A site made of exposed helix surfaces poses a double chemical problem: a binder must cover leucine, methionine and aromatic side chains while accommodating the arginines and polar groups among them. The target here is a DUF2693 domain-containing protein from Rikenellaceae, possibly a single domain of it, and its partner is a helical minibinder of 67 residues. All structures and binding outcomes are computational estimates drawn from predicted interfaces, and none has been measured.

Target sequence: MKRNDLQMIMRRAWTIARTTGKTFNICLVKAWSLYRLTQRMRAGVVRFAYEKADGTLRRAAGTLHEVAATIKGTGRPNDALTIRYYDVEADGWRSFKVENFVTVY

Starting binder: DRMNAEIIEVMLEYARQLGPRLYRRQARKVRAYRRKDARLTDPAEKKALFGRLINQLGQVVPDHFNQ

Predicted structure:
């Protein structure tokens, strides 16, 4: 695992802990799941779920694979606060806050 | 379980990158956890033990991302 990947996992775990107040073990599991989600999205389409800002669930089919060749501009890189992805069903870019992640299907 | 093992390895690799003293301290905690886990049969107790391990290992993370 690259140093930058490891640092991002830890930064996301800390972000989730600060915003939710949950114990570190819960936050680290979520941050690990987000790392695996982004790795899988670089290879293809992944189905996952997160809470929208209004508290309702979104079930998404998202990818980071070759999206620049499909749509002009890739948007901002992912960071410790948000995950950006191309929503294949909505045909557009979407994002969610790391603390709102629910699960991968 | 496989995910738990992967998460432990993430924490150990993080400690290794911070330095050999921290790595040895964290590795000792992981070895103690593994001995205790091997004696448990109840999945709920195993889950609680794992959670306590990760919380102990994670006590160093805020120091690197706070002021």
């Amino acid at each position: 695992m690259k140093r930058n990947d490891l640092q991002m996992i830890m930064r996301r775990a800390w972000t989730i802990a600060r915003t939710t107040g949950k114990t570190f073990n819960i936050c680290l599991v979520k941050a690990w799941s987000l790392y695996r989600l982004t790795q899988r999205m670089r290879a293809g389409v992944v189905r996952f779920a997160y809470e929208k800002a209004d508290g309702t669930l979104r079930r998404a089919a998202g990818t980071l694979h070759e999206v620049a060749a499909t749509i002009k501009g890739t948007g901002r890189p992912n960071d410790a606060l948000t995950i950006r992805y191309y929503d294949v069903e909505a045909d557009g870019w979407r994002s969610f806050k790391v603390e709102n992640f629910v699960t991968v299907y | 379980d496989r995910m738990n093992a992967e998460i432990i390895e993430v924490m150990l690799e993080y400690a290794r990158q911070l330095g050999p003293r921290l790595y040895r301290r964290q590795a000792r905690k992981v070895r103690a956890y593994r001995r205790k886990d091997a004696r448990l049969t109840d999945p709920a107790e195993k889950k609680a033990l794992f959670g306590r391990l990760i919380n102990q290992l994670g006590q160093v993370v805020p120091d690197h991302f706070n002021q």

Each design makes one mutation in the binder and is compared with the parent sequence, the best found up to that point.

## Design 1: Tyr14Gly

Tyr14, in binder helix 1, rests against target Leu6 and Met10. With glycine there, the design is inferior by the score and has no reliable predicted pose. Removing the ring probably uncovers this nonpolar patch, and glycine may also loosen the helix.

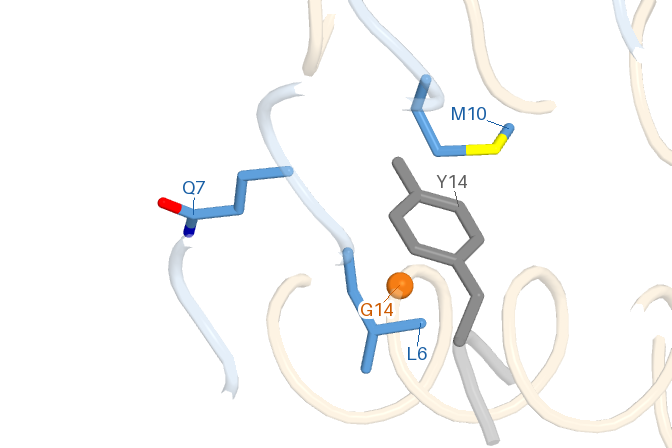
Tyr14Gly, with the old side chain in gray, the new residue in orange, and target Leu6, Gln7 and Met10 in blue. Here and below, any dashes link polar atoms that lie close in one sampled model; some don't hold up in repeat predictions, and the text doesn't count them.

## Design 2: Met11Tyr

Binder Met11, one turn earlier, touches target Met10, Phe24 and Leu28. Tyrosine in its place is inferior by the score, and the complex cannot be modelled with confidence. A rigid ring bearing a hydroxyl may fit poorly where flexible methionine can bend.

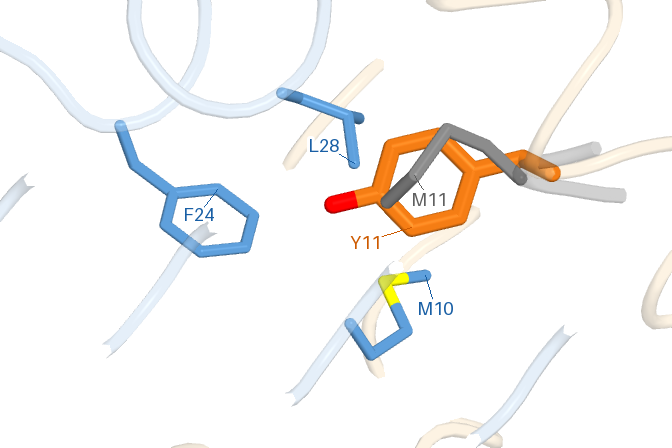
Met11Tyr beside target Met10, Phe24 and Leu28.

## Design 3: Val10Thr

Threonine replaces Val10 of binder helix 1, which contacts target Leu6 and Trp32. The score rates this design inferior, and its placement is uncertain. The two side chains have nearly the same shape, so the likely cost is burying a hydroxyl among nonpolar groups.

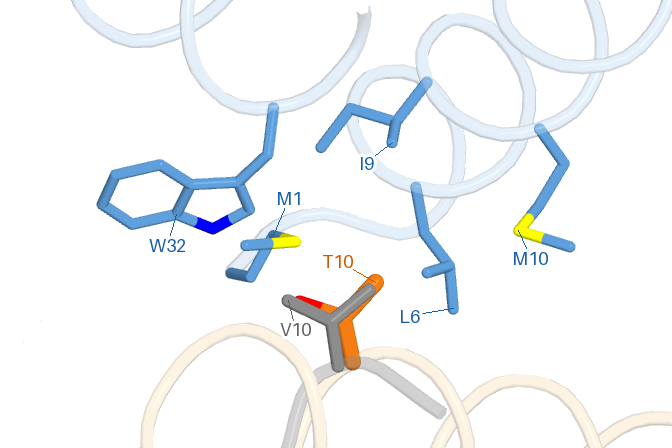
Val10Thr among target Met1, Leu6, Ile9, Met10 and Trp32.

## Design 4: Ile7Ala

Ile7 in binder helix 1 lies against target Leu28, Val29 and Trp32. Shortening it to alanine proves inferior by the score, with no dependable pose. A methyl group presumably cannot reach across this hydrophobic surface.

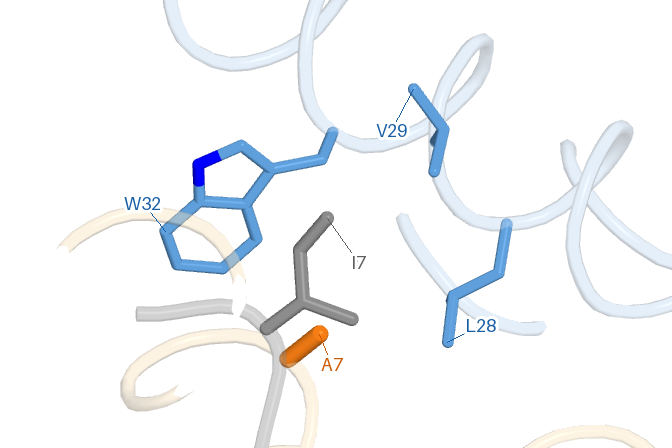
Ile7Ala facing target Leu28, Val29 and Trp32.

## Design 5: Gln17Asn

Gln17, farther along binder helix 1, touches target Arg3. The shorter asparagine is comparable by the score and is not retained. It hydrogen-bonds to that arginine, and binder Glu6 gains a hydrogen bond to target Trp32, but binder Val10 loses target Leu6. These changes may offset one another.

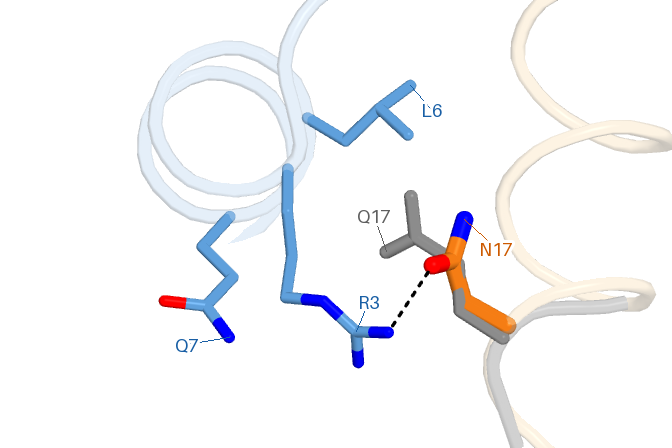
Gln17Asn near target Arg3, Leu6 and Gln7.

## Design 6: Asn55Gln

Asn55, in binder helix 3, hydrogen-bonds to the backbone of target Phe24 and Asn25, and also touches and hydrogen-bonds to the latter's side chain. Glutamine here is inferior by the score and leaves the pose unresolved. Its extra methylene probably carries the amide out of register with the target backbone.

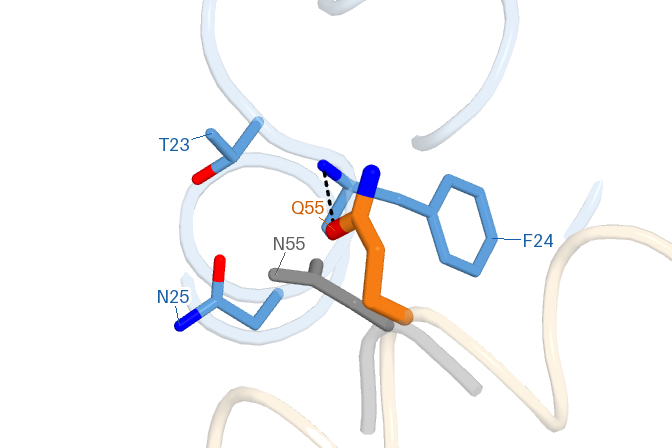
Asn55Gln beside target Thr23, Phe24 and Asn25.

## Design 7: Val10Trp

Binder Val10, in contact with target Leu6 and Trp32, becomes tryptophan. By the score the result is inferior, and no trustworthy complex emerges. The double ring may be too bulky for the space available in this parent sequence.

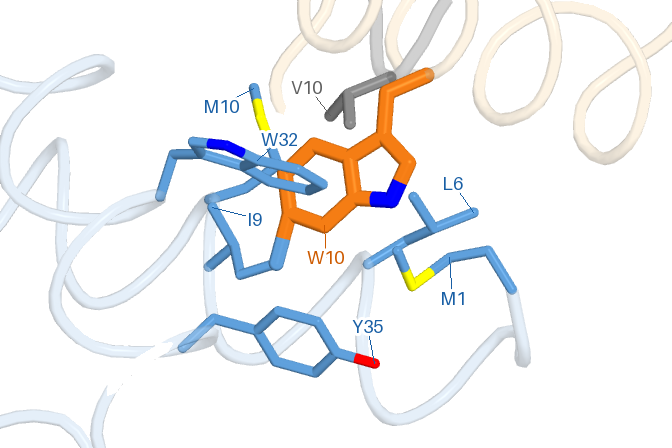
Val10Trp among target Met1, Leu6, Ile9, Met10, Trp32 and Tyr35.

## Design 8: Ile8Val

Ile8 in binder helix 1 makes no consistent contact with the target. Trimming it to valine is superior by the score, and this becomes the parent sequence. Valine has no consistent contact either, although binder Glu6 gains a hydrogen bond to target Trp32. That bond also appears with Gln17Asn, so the contacts do not fully explain the gain.

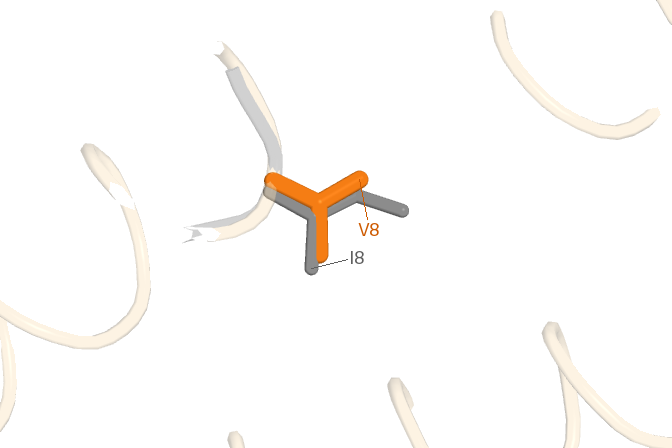
Ile8Val, with no target residue close enough to be drawn.

## Design 9: Gln17Arg

Arginine replaces binder Gln17, the neighbor of target Arg3. The design is far inferior by the score and lacks a reliable pose. Repulsion between the two positive charges is a plausible cause, consistent with the tolerance for neutral asparagine.

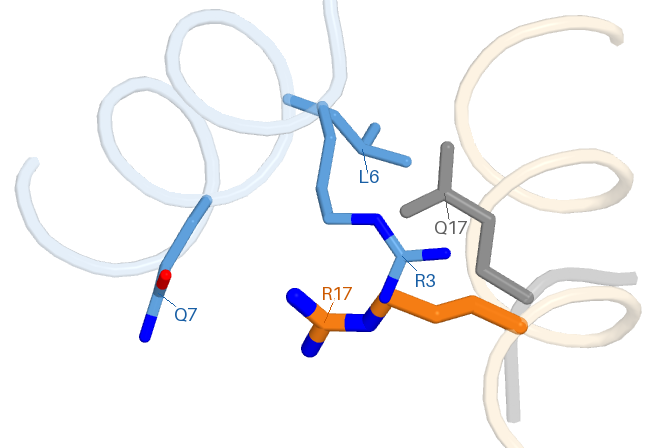
Gln17Arg near target Arg3, Leu6 and Gln7.

## Design 10: Met11Phe

Binder Met11, set among target Met10, Phe24 and Leu28, becomes phenylalanine. This is markedly inferior by the score, and the binder cannot be placed confidently. Since tyrosine also fares poorly, the ring itself seems a likelier obstacle than the hydroxyl.

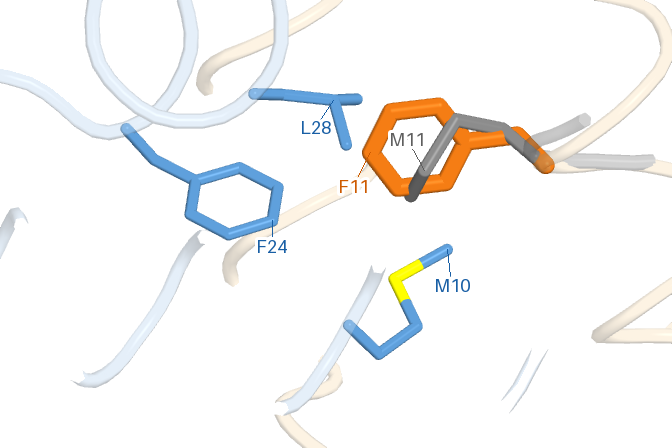
Met11Phe laid onto the earlier design's pose, with target Met10, Phe24 and Leu28.

## Design 11: Asn55Arg

Arginine takes the place of binder Asn55, the hydrogen-bonding partner of target Phe24 and Asn25. The score finds it far inferior, and the pose is uncertain. A long cationic side chain probably cannot reproduce the close bonds of a compact amide.

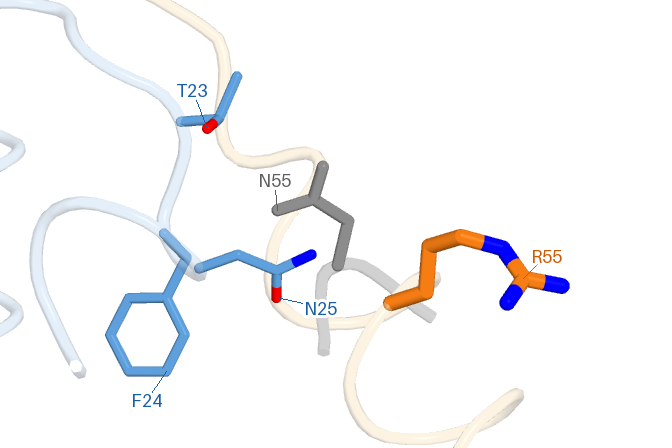
Asn55Arg beside target Thr23, Phe24 and Asn25.

## Design 12: Leu57Phe

Leu57 in binder helix 3 has no persistent target contact. Phenylalanine there is far superior by the score and joins Ile8Val in the parent sequence. The ring reaches target Met10. Binder Val10 also gains target Met1, and binder Asp63 meets target Trp14 and forms a salt bridge with target Arg18, while binder Met11 loses target Met10 and Leu28. The larger side chain may fill a gap and let the whole interface settle differently.

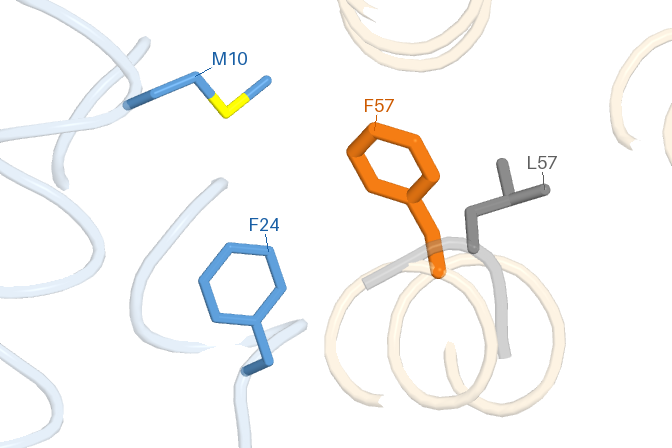
Leu57Phe next to target Met10 and Phe24.

## Design 13: Asp63Met

Asp63, in the binder loop after helix 3, touches target Trp14 and pairs with target Arg18. Methionine is about equal by the score and is not adopted. It finds no lasting contact, and binder Asn66 loses its packing and hydrogen bond with target Arg18. These interactions appear to add little, perhaps because water competes for them.

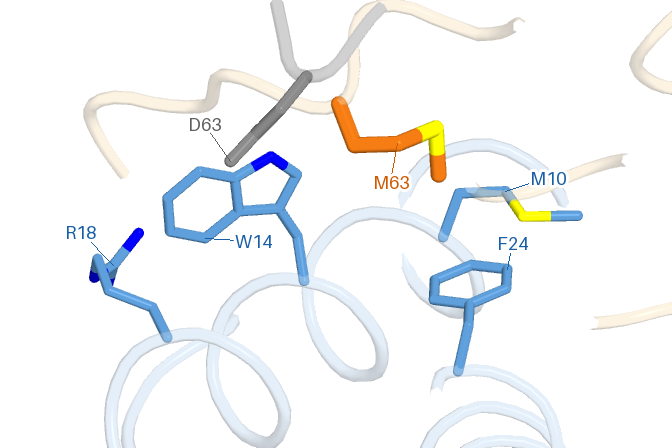
Asp63Met with target Met10, Trp14, Arg18 and Phe24.

## Design 14: Asn55Ser

Binder Asn55, bonded to target Phe24 and Asn25, is shortened to serine. The outcome is greatly inferior by the score. Serine only grazes target Thr23, Phe24 and Asn25, and binder Asn66 loses target Arg18. The hydroxyl likely falls short of the partners that the amide reaches.

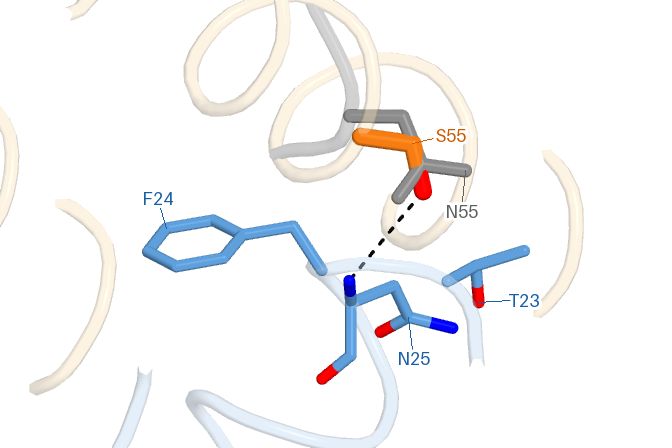
Asn55Ser beside target Thr23, Phe24 and Asn25.

## Design 15: Phe65Ser

Phe65 in the binder loop lies against target Met10, Arg11 and Trp14. Serine leaves the score essentially unchanged, and the parent sequence keeps phenylalanine. The serine still touches target Trp14 and hydrogen-bonds to target Arg18, which may compensate for the lost ring.

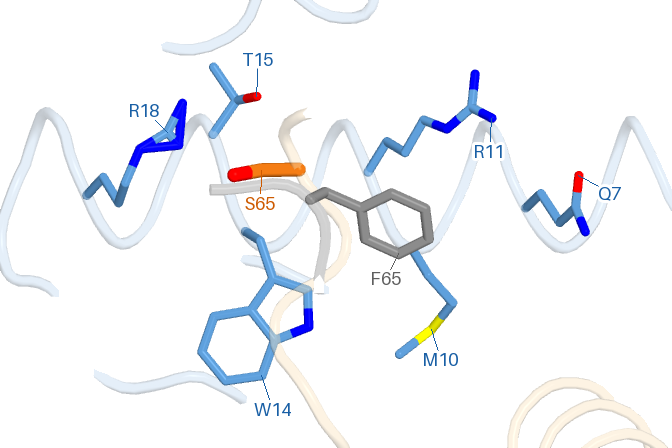
Phe65Ser with target residues including Met10, Arg11, Trp14 and Arg18.

## Design 16: Val10Phe

Binder Val10, now touching target Met1, Leu6 and Trp32, becomes phenylalanine. The design is superior by the score, and the mutation is carried forward. The ring keeps those partners and adds target Ile9, Met10 and Leu28, although binder Asp63 and Asn66 lose their links to target Arg18. Broader hydrophobic packing seems to outweigh that loss. A single ring may fit where tryptophan does not, though the two are tested in different parent sequences.

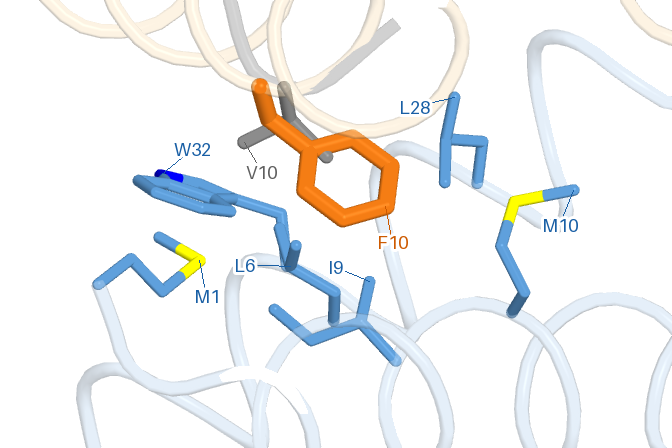
Val10Phe among target Met1, Leu6, Ile9, Met10, Leu28 and Trp32.

## Design 17: Tyr14Trp

Tryptophan replaces binder Tyr14, which covers target Leu6 and Met10. By the score it is far inferior. The indole keeps both contacts and adds target Gln7, so the contacts alone do not explain the decline. Its greater width may strain the surrounding fit.

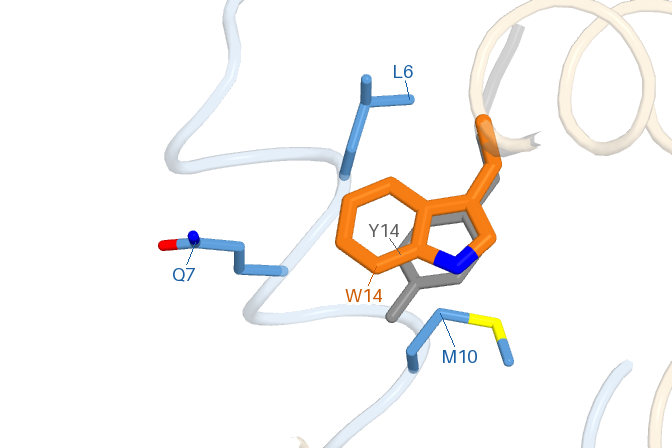
Tyr14Trp facing target Leu6, Gln7 and Met10.

## Design 18: Asn55Tyr

Binder Asn55, with its hydrogen bonds to target Phe24 and Asn25, becomes tyrosine. This design is far inferior by the score and has no credible pose. The ring probably crowds the target backbone while giving up the amide's bonds.

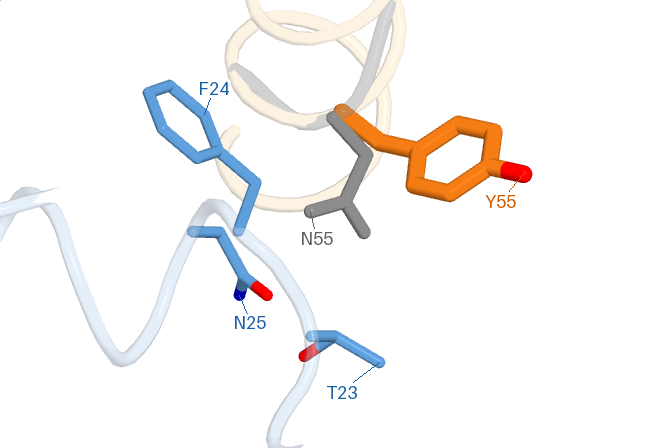
Asn55Tyr laid onto the earlier design's pose, with target Thr23, Phe24 and Asn25.

## What the site asks of a binder

The best design combines Ile8Val, Val10Phe and Leu57Phe. It is far superior to the starting binder by the score, and its interface is predicted with confidence.

Final binder: DRMNAEIVEFMLEYARQLGPRLYRRQARKVRAYRRKDARLTDPAEKKALFGRLINQFGQVVPDHFNQ

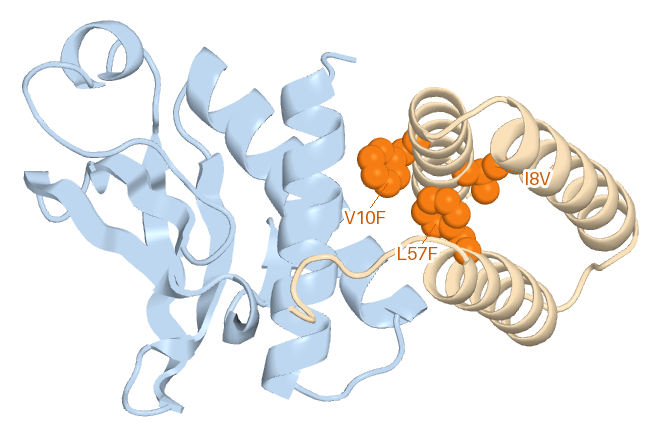
The final complex, with the target in pale blue, the binder in pale orange, and side chains that differ from the start as orange spheres.

The predictions favor a closely fitted hydrophobic center. Binder Ile7 covers target Leu28, Val29 and Trp32, binder Phe10 spans the surface from target Leu6 to Trp32, and binder Tyr14 and Phe57 both meet target Met10. Beside this center, they favor asparagine at binder position 55, whose short amide bonds to the backbone of target Phe24 and Asn25 and outperforms every replacement tried. Valine is preferred to isoleucine at binder position 8, apparently indirectly, while loop positions 63 and 65 tolerate the mutations tested.

Predicted binding suffers when binder position 7 is cut to alanine, position 10 takes threonine or tryptophan, position 11 takes phenylalanine or tyrosine, or position 14 loses or enlarges its ring. It also suffers when arginine at binder position 17 faces target Arg3. Added aromatic bulk is favored only at particular places, here as phenylalanine at binder positions 10 and 57.